Side-chain swaps in a minibinder against a Eubacteriales N-acetyltransferase

The binder covers a mixed surface of its target, an N-acetyltransferase from Eubacteriales: strands bearing aromatic side chains, a helix with basic and aliphatic residues, and several loops, one notably acidic. The 68-residue minibinder meets this surface mainly through its first and third helices.

Target sequence: MYEHIRIETERLVIGNFTNADIIQLHMIMNNEAIMKYVPFAKERTLEECQELMKRILNRYKESTISNFKGFLLLVVAKDNNECVGFVGLFPLTYDTTENELFYGLFEEHYGKGYATEIGKAIIEYGFKNMNINKIVATVNKDNEVSKRVLDKMGMCFEYEIEDEEDSSYDGELMYSIKSIG

Starting binder sequence: MSYMTRKAVRNLRQGVKYARKNFPEEVADEVEALYLDNMERLDPYSVNAFDDAMDYTDKIVEVLRAAQ

All structures here are computed models of the complex, and all binding outcomes are predictions, not measurements. Each variant is made from the running best and compared with it, and swaps always refer to binder positions.

(1) F50M replaces a third-helix phenylalanine that rests against target Phe40 and Phe90. Predicted affinity is much lower. The model cannot place the variant with confidence, so its contacts are unknown. A flexible methionine probably substitutes poorly for a flat ring among aromatic neighbors.

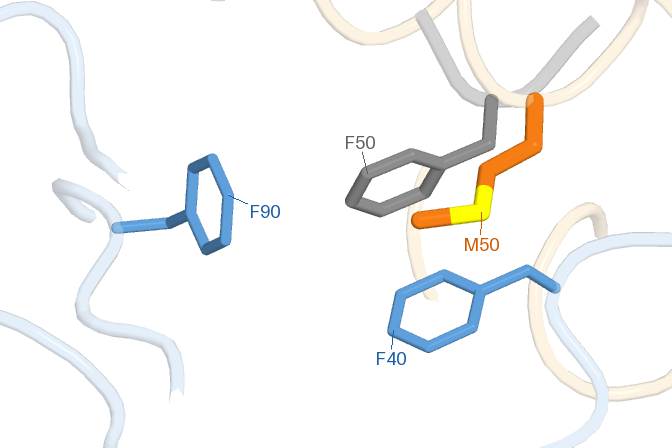
F50M beside target Phe40 and Phe90, with the old side chain in gray, the new one in orange and target residues in blue. In every panel, a dashed line is a polar contact in that particular model; a bond that most other predictions lack is treated as absent in the text.

(2) S2L+V47I alters two loop residues. Ser2 touches target Phe40 and hydrogen-bonds to its backbone, while Val47 lies against target Ala41, Arg44 and Glu48. The pair lowers predicted affinity. No reliable pose emerges, and either the lost hydroxyl or the added bulk could be responsible.

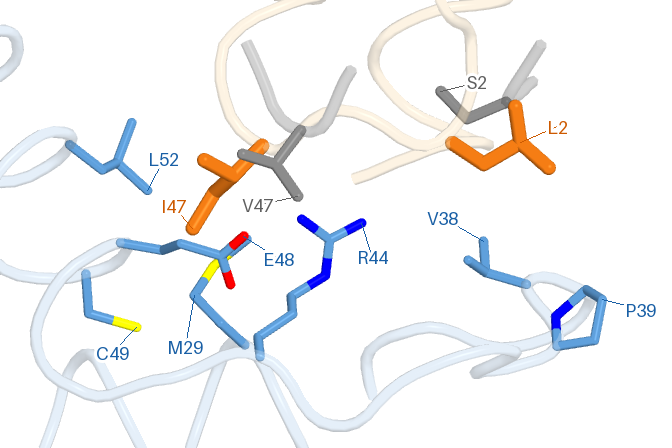
S2L+V47I near target Val38, Pro39, Arg44, Glu48 and Leu52.

(3) F50L puts leucine in place of the ring that contacts target Phe40 and Phe90. Predicted affinity is lower, though the drop is smaller than with methionine. The binding mode is uncertain, but the two results suggest that hydrophobicity alone falls short without the size and shape of phenylalanine.

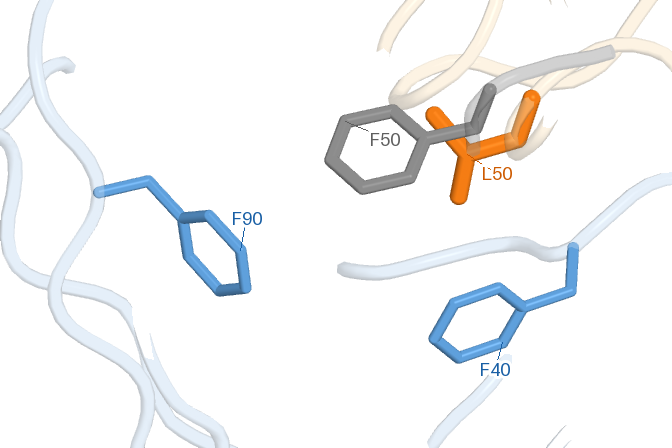
F50L with target Phe40 and Phe90.

(4) G15L+R65K changes Gly15, whose first-helix backbone hydrogen-bonds to target Thr93, and Arg65, which hydrogen-bonds to target Ser66 and Asn67 and leans on Thr96. The result is a far lower predicted affinity, with no dependable pose. Leucine may crowd a close backbone approach, and lysine offers fewer hydrogen-bond donors than arginine, but the effects cannot be separated.

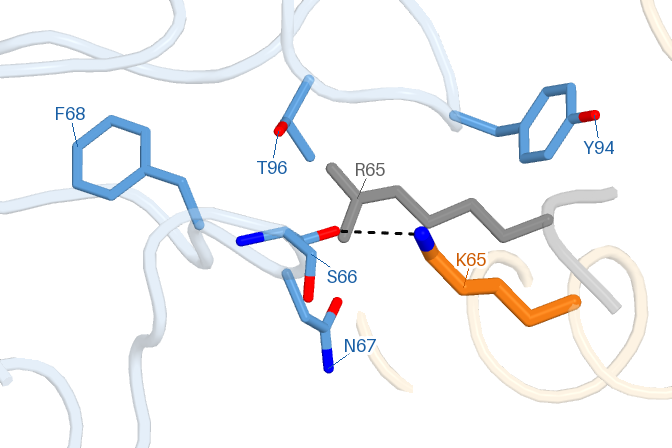
R65K near target Ser66, Asn67 and Thr96.

(5) M4Q acts on a first-helix methionine nestled among target Val38, Pro39, Phe40 and Phe102. Predicted affinity falls sharply, and the variant's placement is unresolved. Glutamine is similar in length, so the likely problem is a polar amide in nonpolar surroundings.

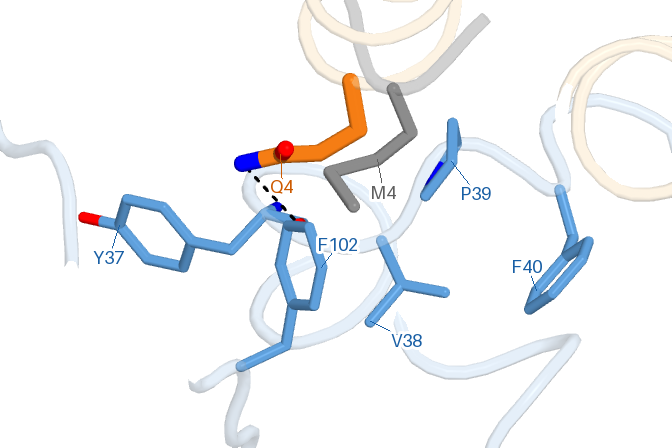
M4Q among target Val38, Pro39, Phe40 and Phe102.

(6) I60V shortens a third-helix side chain that touches target Thr93. This variant has lower predicted affinity. Without a trustworthy pose the cause is unclear, though the missing carbon could loosen packing against the target or within the binder.

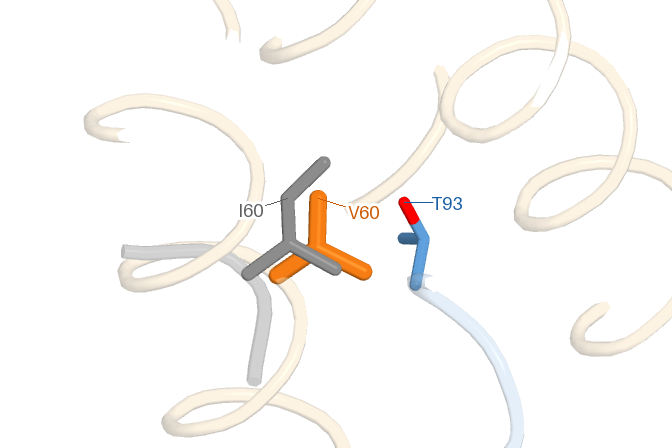
I60V next to target Thr93.

(7) Y3R+M4Q combines the glutamine swap at Met4, the neighbor of target Pro39 and Phe102, with a change to Tyr3, which contacts target Pro39 and Tyr169 and hydrogen-bonds to Glu172. Predicted affinity is far lower, and the model settles on no clear arrangement. M4Q alone causes a large loss, so little can be learned here about Arg3.

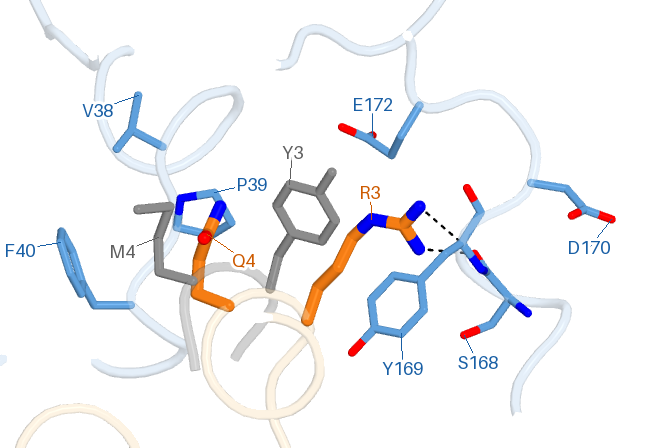
Y3R+M4Q near target Pro39, Phe40, Tyr169 and Glu172.

(8) Y3R+R65A again replaces the tyrosine beside target Glu172, and also trims the arginine that bonds to target Ser66 and Asn67. Affinity is predicted to be lower. The pose is in doubt; alanine cannot make the arginine's side-chain hydrogen bonds, but neither swap is isolated.

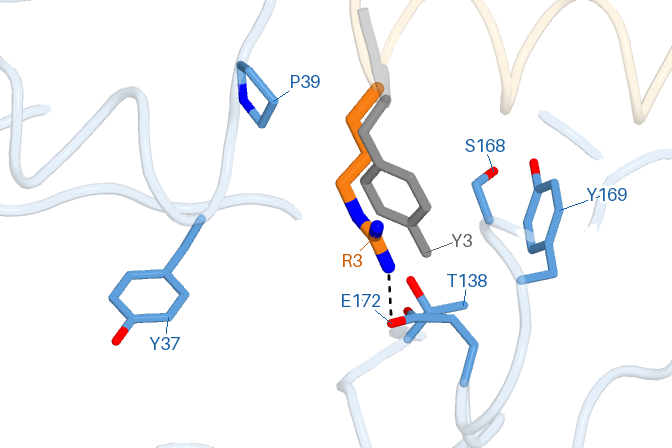
Y3R near target Pro39, Thr138, Tyr169 and Glu172.

(9) S2T+R10N+Q14I changes Ser2, which bonds to the target Phe40 backbone, and two first-helix residues. Arg10 forms a salt bridge with target Asp163 and lies on Tyr169, and Gln14 touches target Tyr94. Together the swaps give much lower predicted affinity and no credible pose. Losing a positive charge beside the acidic loop is one plausible contributor.

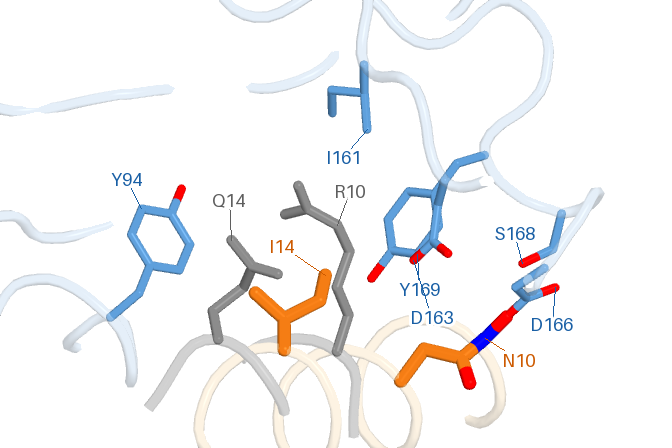
R10N+Q14I near target Tyr94, Asp163 and Tyr169.

(10) M4T places threonine where methionine meets target Val38, Pro39, Phe40 and Phe102. A steep drop in predicted affinity follows, and the contacts cannot be assigned. Threonine is short, polar and less suited to a helix; together with the glutamine result, this suggests a need for nonpolar bulk.

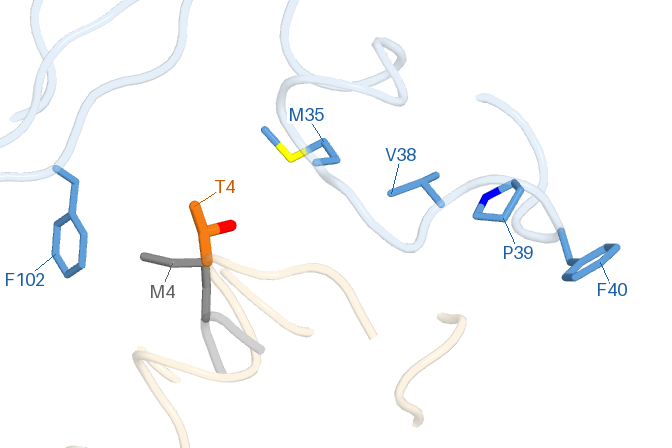
M4T with target Val38, Pro39, Phe40 and Phe102.

(11) N48V changes a loop asparagine that only grazes target Arg44 and Arg55. Predicted affinity is much higher. Val48 sits against Glu51, Leu52 and Arg55 of the target helix, where it probably gains by covering the leucine and the aliphatic stems of the charged residues. The whole binder also shifts: Met1 and Tyr3 form backbone hydrogen bonds with target Val38 and Met35, respectively, and Ser2 leaves target Phe40 for Tyr37. This variant becomes the running best.

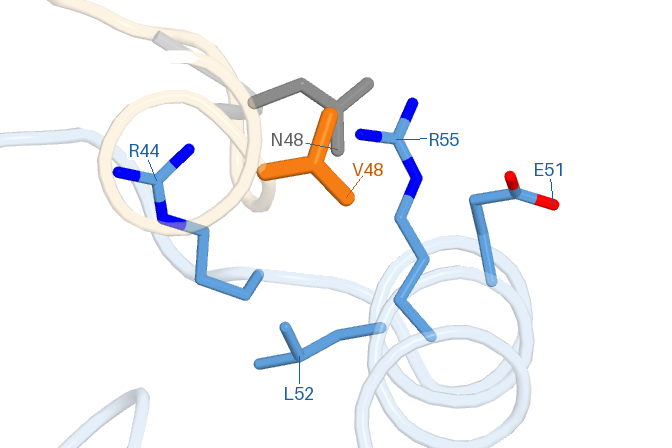
N48V with target Arg44, Glu51, Leu52 and Arg55.

(12) M54Q+E62D+R65I alters three third-helix residues. Met54 rests on target Phe90, Glu62 has no consistent partner on the target, and Arg65 hydrogen-bonds to target Ser66, Asn67 and Thr96. Predicted affinity is far lower, and no well-defined complex results. A polar group beside the aromatic ring and a nonpolar one beside the polar loop may both be mismatches.

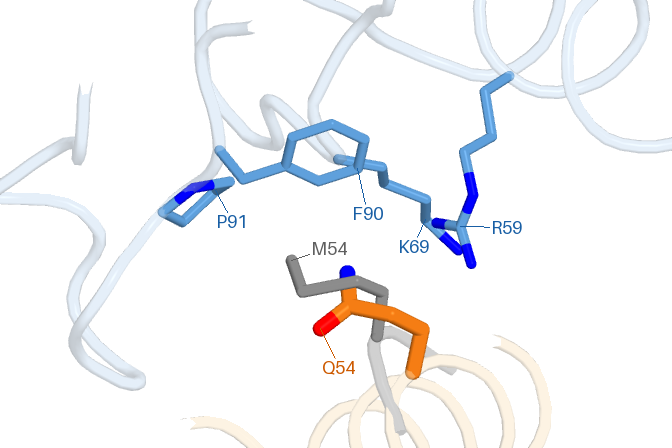
M54Q near target Arg59, Lys69, Phe90 and Pro91.

(13) G15L+S46E+F50L changes Gly15, bonded through its backbone to target Thr93; Ser46, a loop residue that brushes target Arg44; and Phe50, now against target Phe90 and Phe102. The combination lowers predicted affinity greatly and leaves the pose undetermined. F50L is already unfavorable alone in the starting design, and G15L may add to the cost, while the effect of Glu46 is unknown.

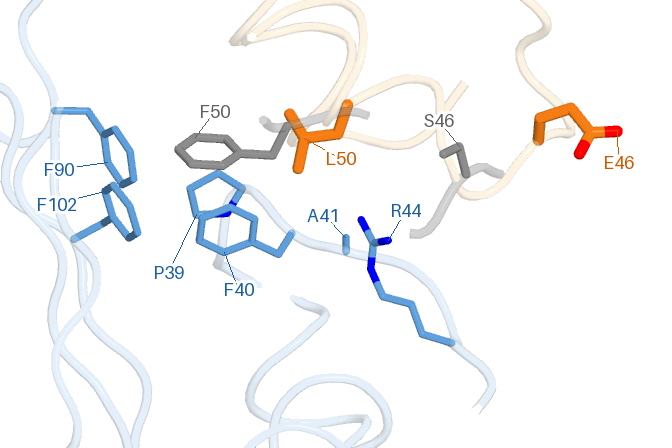
S46E+F50L near target Arg44, Phe90 and Phe102.

(14) N11S+M54D replaces first-helix Asn11, which hydrogen-bonds to target Pro91 and Thr93 and touches Leu92, along with Met54 on target Phe90. Much lower affinity is predicted, without a convincing pose. Serine may be too short to keep the asparagine's bonds, and aspartate would bring a charge up to an aromatic surface.

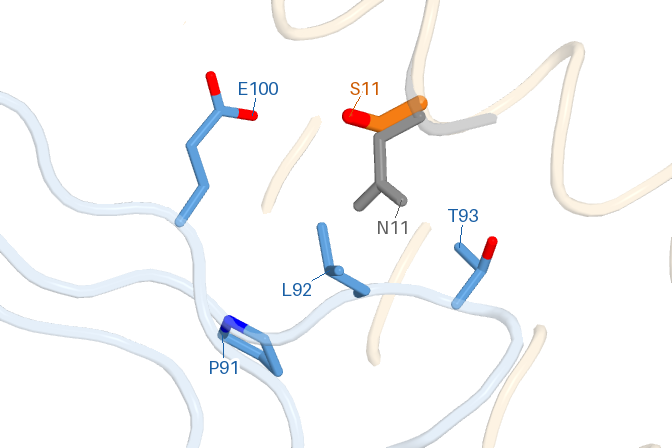
N11S, laid onto the earlier design's pose, with target Pro91, Leu92, Thr93 and Glu100.

(15) Y18I+R65Y swaps first-helix Tyr18, which lies against target Tyr94, and Arg65, the partner of target Ser66, Asn67 and Thr96. Predicted affinity is much lower. Ile18 still touches target Tyr94, but Tyr65 makes no lasting contact, and binder Asp58 trades packing on target Lys69 for a salt bridge with it. The arginine's lost hydrogen bonds are a likely cause, although removing the ring at position 18 may also matter.

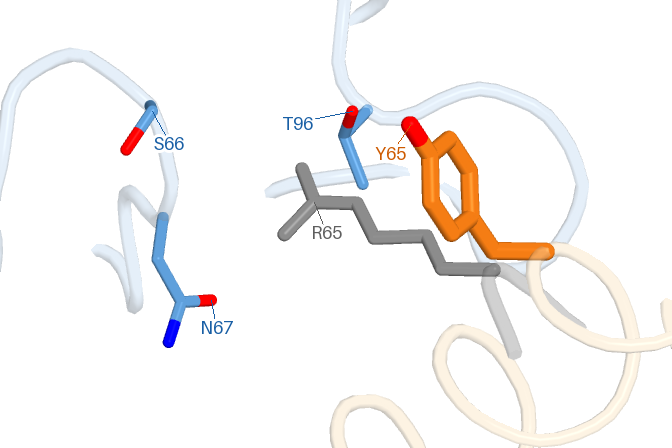
R65Y near target Ser66, Asn67 and Thr96.

(16) Y3R+T57R introduces two arginines. In the running best, Tyr3 bonds to target Met35 and Glu172 and touches Lys36, while third-helix Thr57 contacts target Thr93. Predicted affinity is higher. Arg3 forms a salt bridge with target Glu172 and a hydrogen bond with Thr138. Arg57 stretches along target Pro91 and Tyr94 and bonds to the Thr93 backbone, as binder Asn11 and Gly15 lose backbone-mediated bonds to that residue. Charge pairing and longer reach could each help, and the earlier losses with Y3R may reflect its companion swaps or the earlier pose. Both swaps are carried forward.

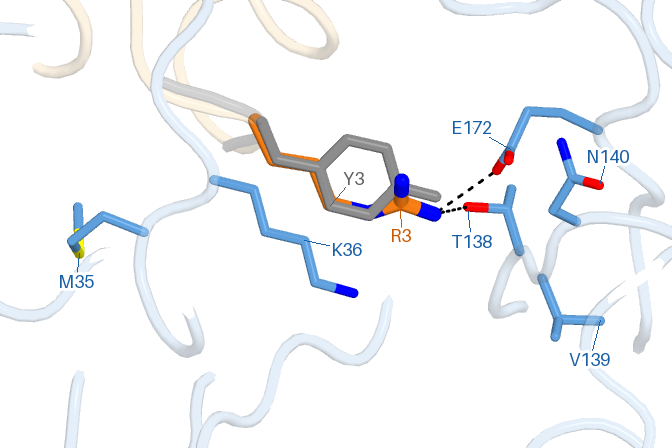
Y3R near target Met35, Lys36, Thr138 and Glu172.

(17) K17R+V47P+D51F changes first-helix Lys17, which has no stable target contact; loop Val47, against target Glu48 and Leu52; and third-helix Asp51, which touches target Arg55 and forms a salt bridge with Arg59. The three together raise predicted affinity. Arg17 stays free of the target, and Pro47 rests on target Arg44 and Glu48. Phe51 fits among target Leu52, Arg55, Ile56, Arg59, Leu72 and Phe90, and binder Asn11 regains its bonds to target Thr93. Filling this largely nonpolar hollow plausibly outweighs the lost salt bridge, though no variant tests D51F alone. All three swaps join the running best.

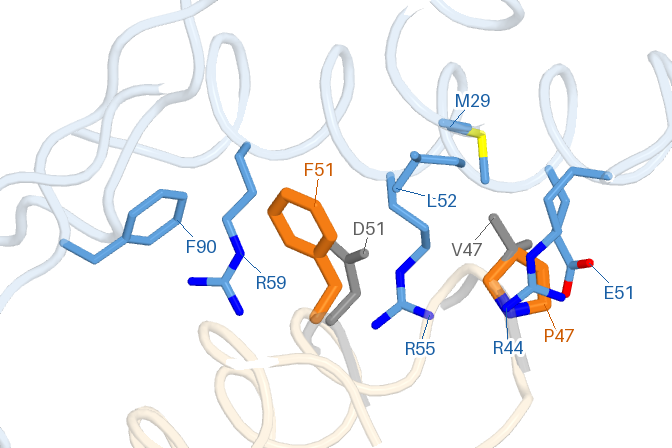
V47P+D51F with target Arg44, Leu52, Arg55, Arg59 and Phe90.

(18) M4W enlarges the methionine, which now contacts target Phe86 and Phe102. Predicted affinity is essentially unchanged. Trp4 keeps both neighbors, adds target Met35 and Tyr103, and hydrogen-bonds to the target Ile34 backbone, but binder Arg3 loses target Thr138 and Glu172. The site appears to accept a larger hydrophobic residue, with gains and losses roughly cancelling. Met4 is retained.

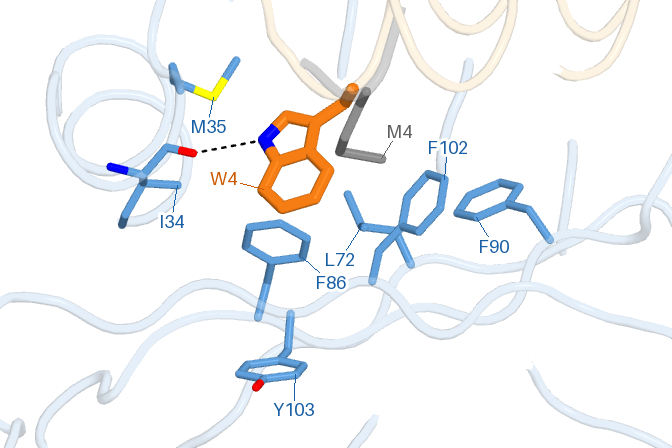
M4W with target Ile34, Met35, Phe86, Phe102 and Tyr103.

The best design overall is variant 17, which carries Y3R+K17R+V47P+N48V+T57R+D51F. Its predicted affinity is much higher than that of the starting design, and its interface is modelled with confidence.

Final binder sequence: MSRMTRKAVRNLRQGVRYARKNFPEEVADEVEALYLDNMERLDPYSPVAFFDAMDYRDKIVEVLRAAQ

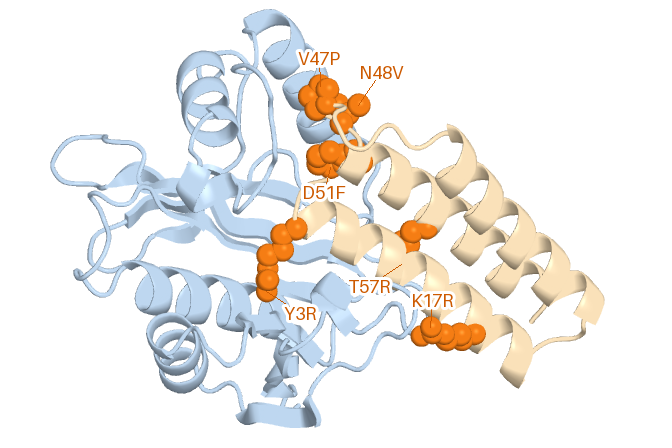
The whole final complex, with the target in pale blue, the binder in pale orange and side chains that differ from the start as orange spheres.

The predictions favor a binder with a hydrophobic center. Target Phe86, Phe90 and Phe102 are best served by a large nonpolar residue at binder position 4, either methionine or tryptophan, and by phenylalanine at 50, with Met54 alongside. The target helix bearing Leu52 and Arg55 also favors nonpolar partners: valine at 48 is the only gain traced to a single swap, and phenylalanine at 51 and proline at 47 are supported as part of a combination.

Around this center, the predictions favor complementary polar groups, though the evidence comes from modelled contacts and combined swaps. Binder Arg3, Lys7, Arg10 and Arg13 meet target Glu172, Glu100, Asp163 and Glu165, while binder Asp52, Asp55 and Asp58 face target Arg55 and Arg59. Binder Asn11, Arg57 and Ile60 engage the target segment from Pro91 to Thr93, and binder Arg65 bonds to target Asn67.

The changes to avoid, on these predictions, are polar residues at position 4, methionine or leucine at 50, and shortening Ile60. Leucine at 15, polar residues at 54 and any replacement of Arg65 also warrant caution, since every variant containing them has lower predicted affinity, although each comes with other swaps.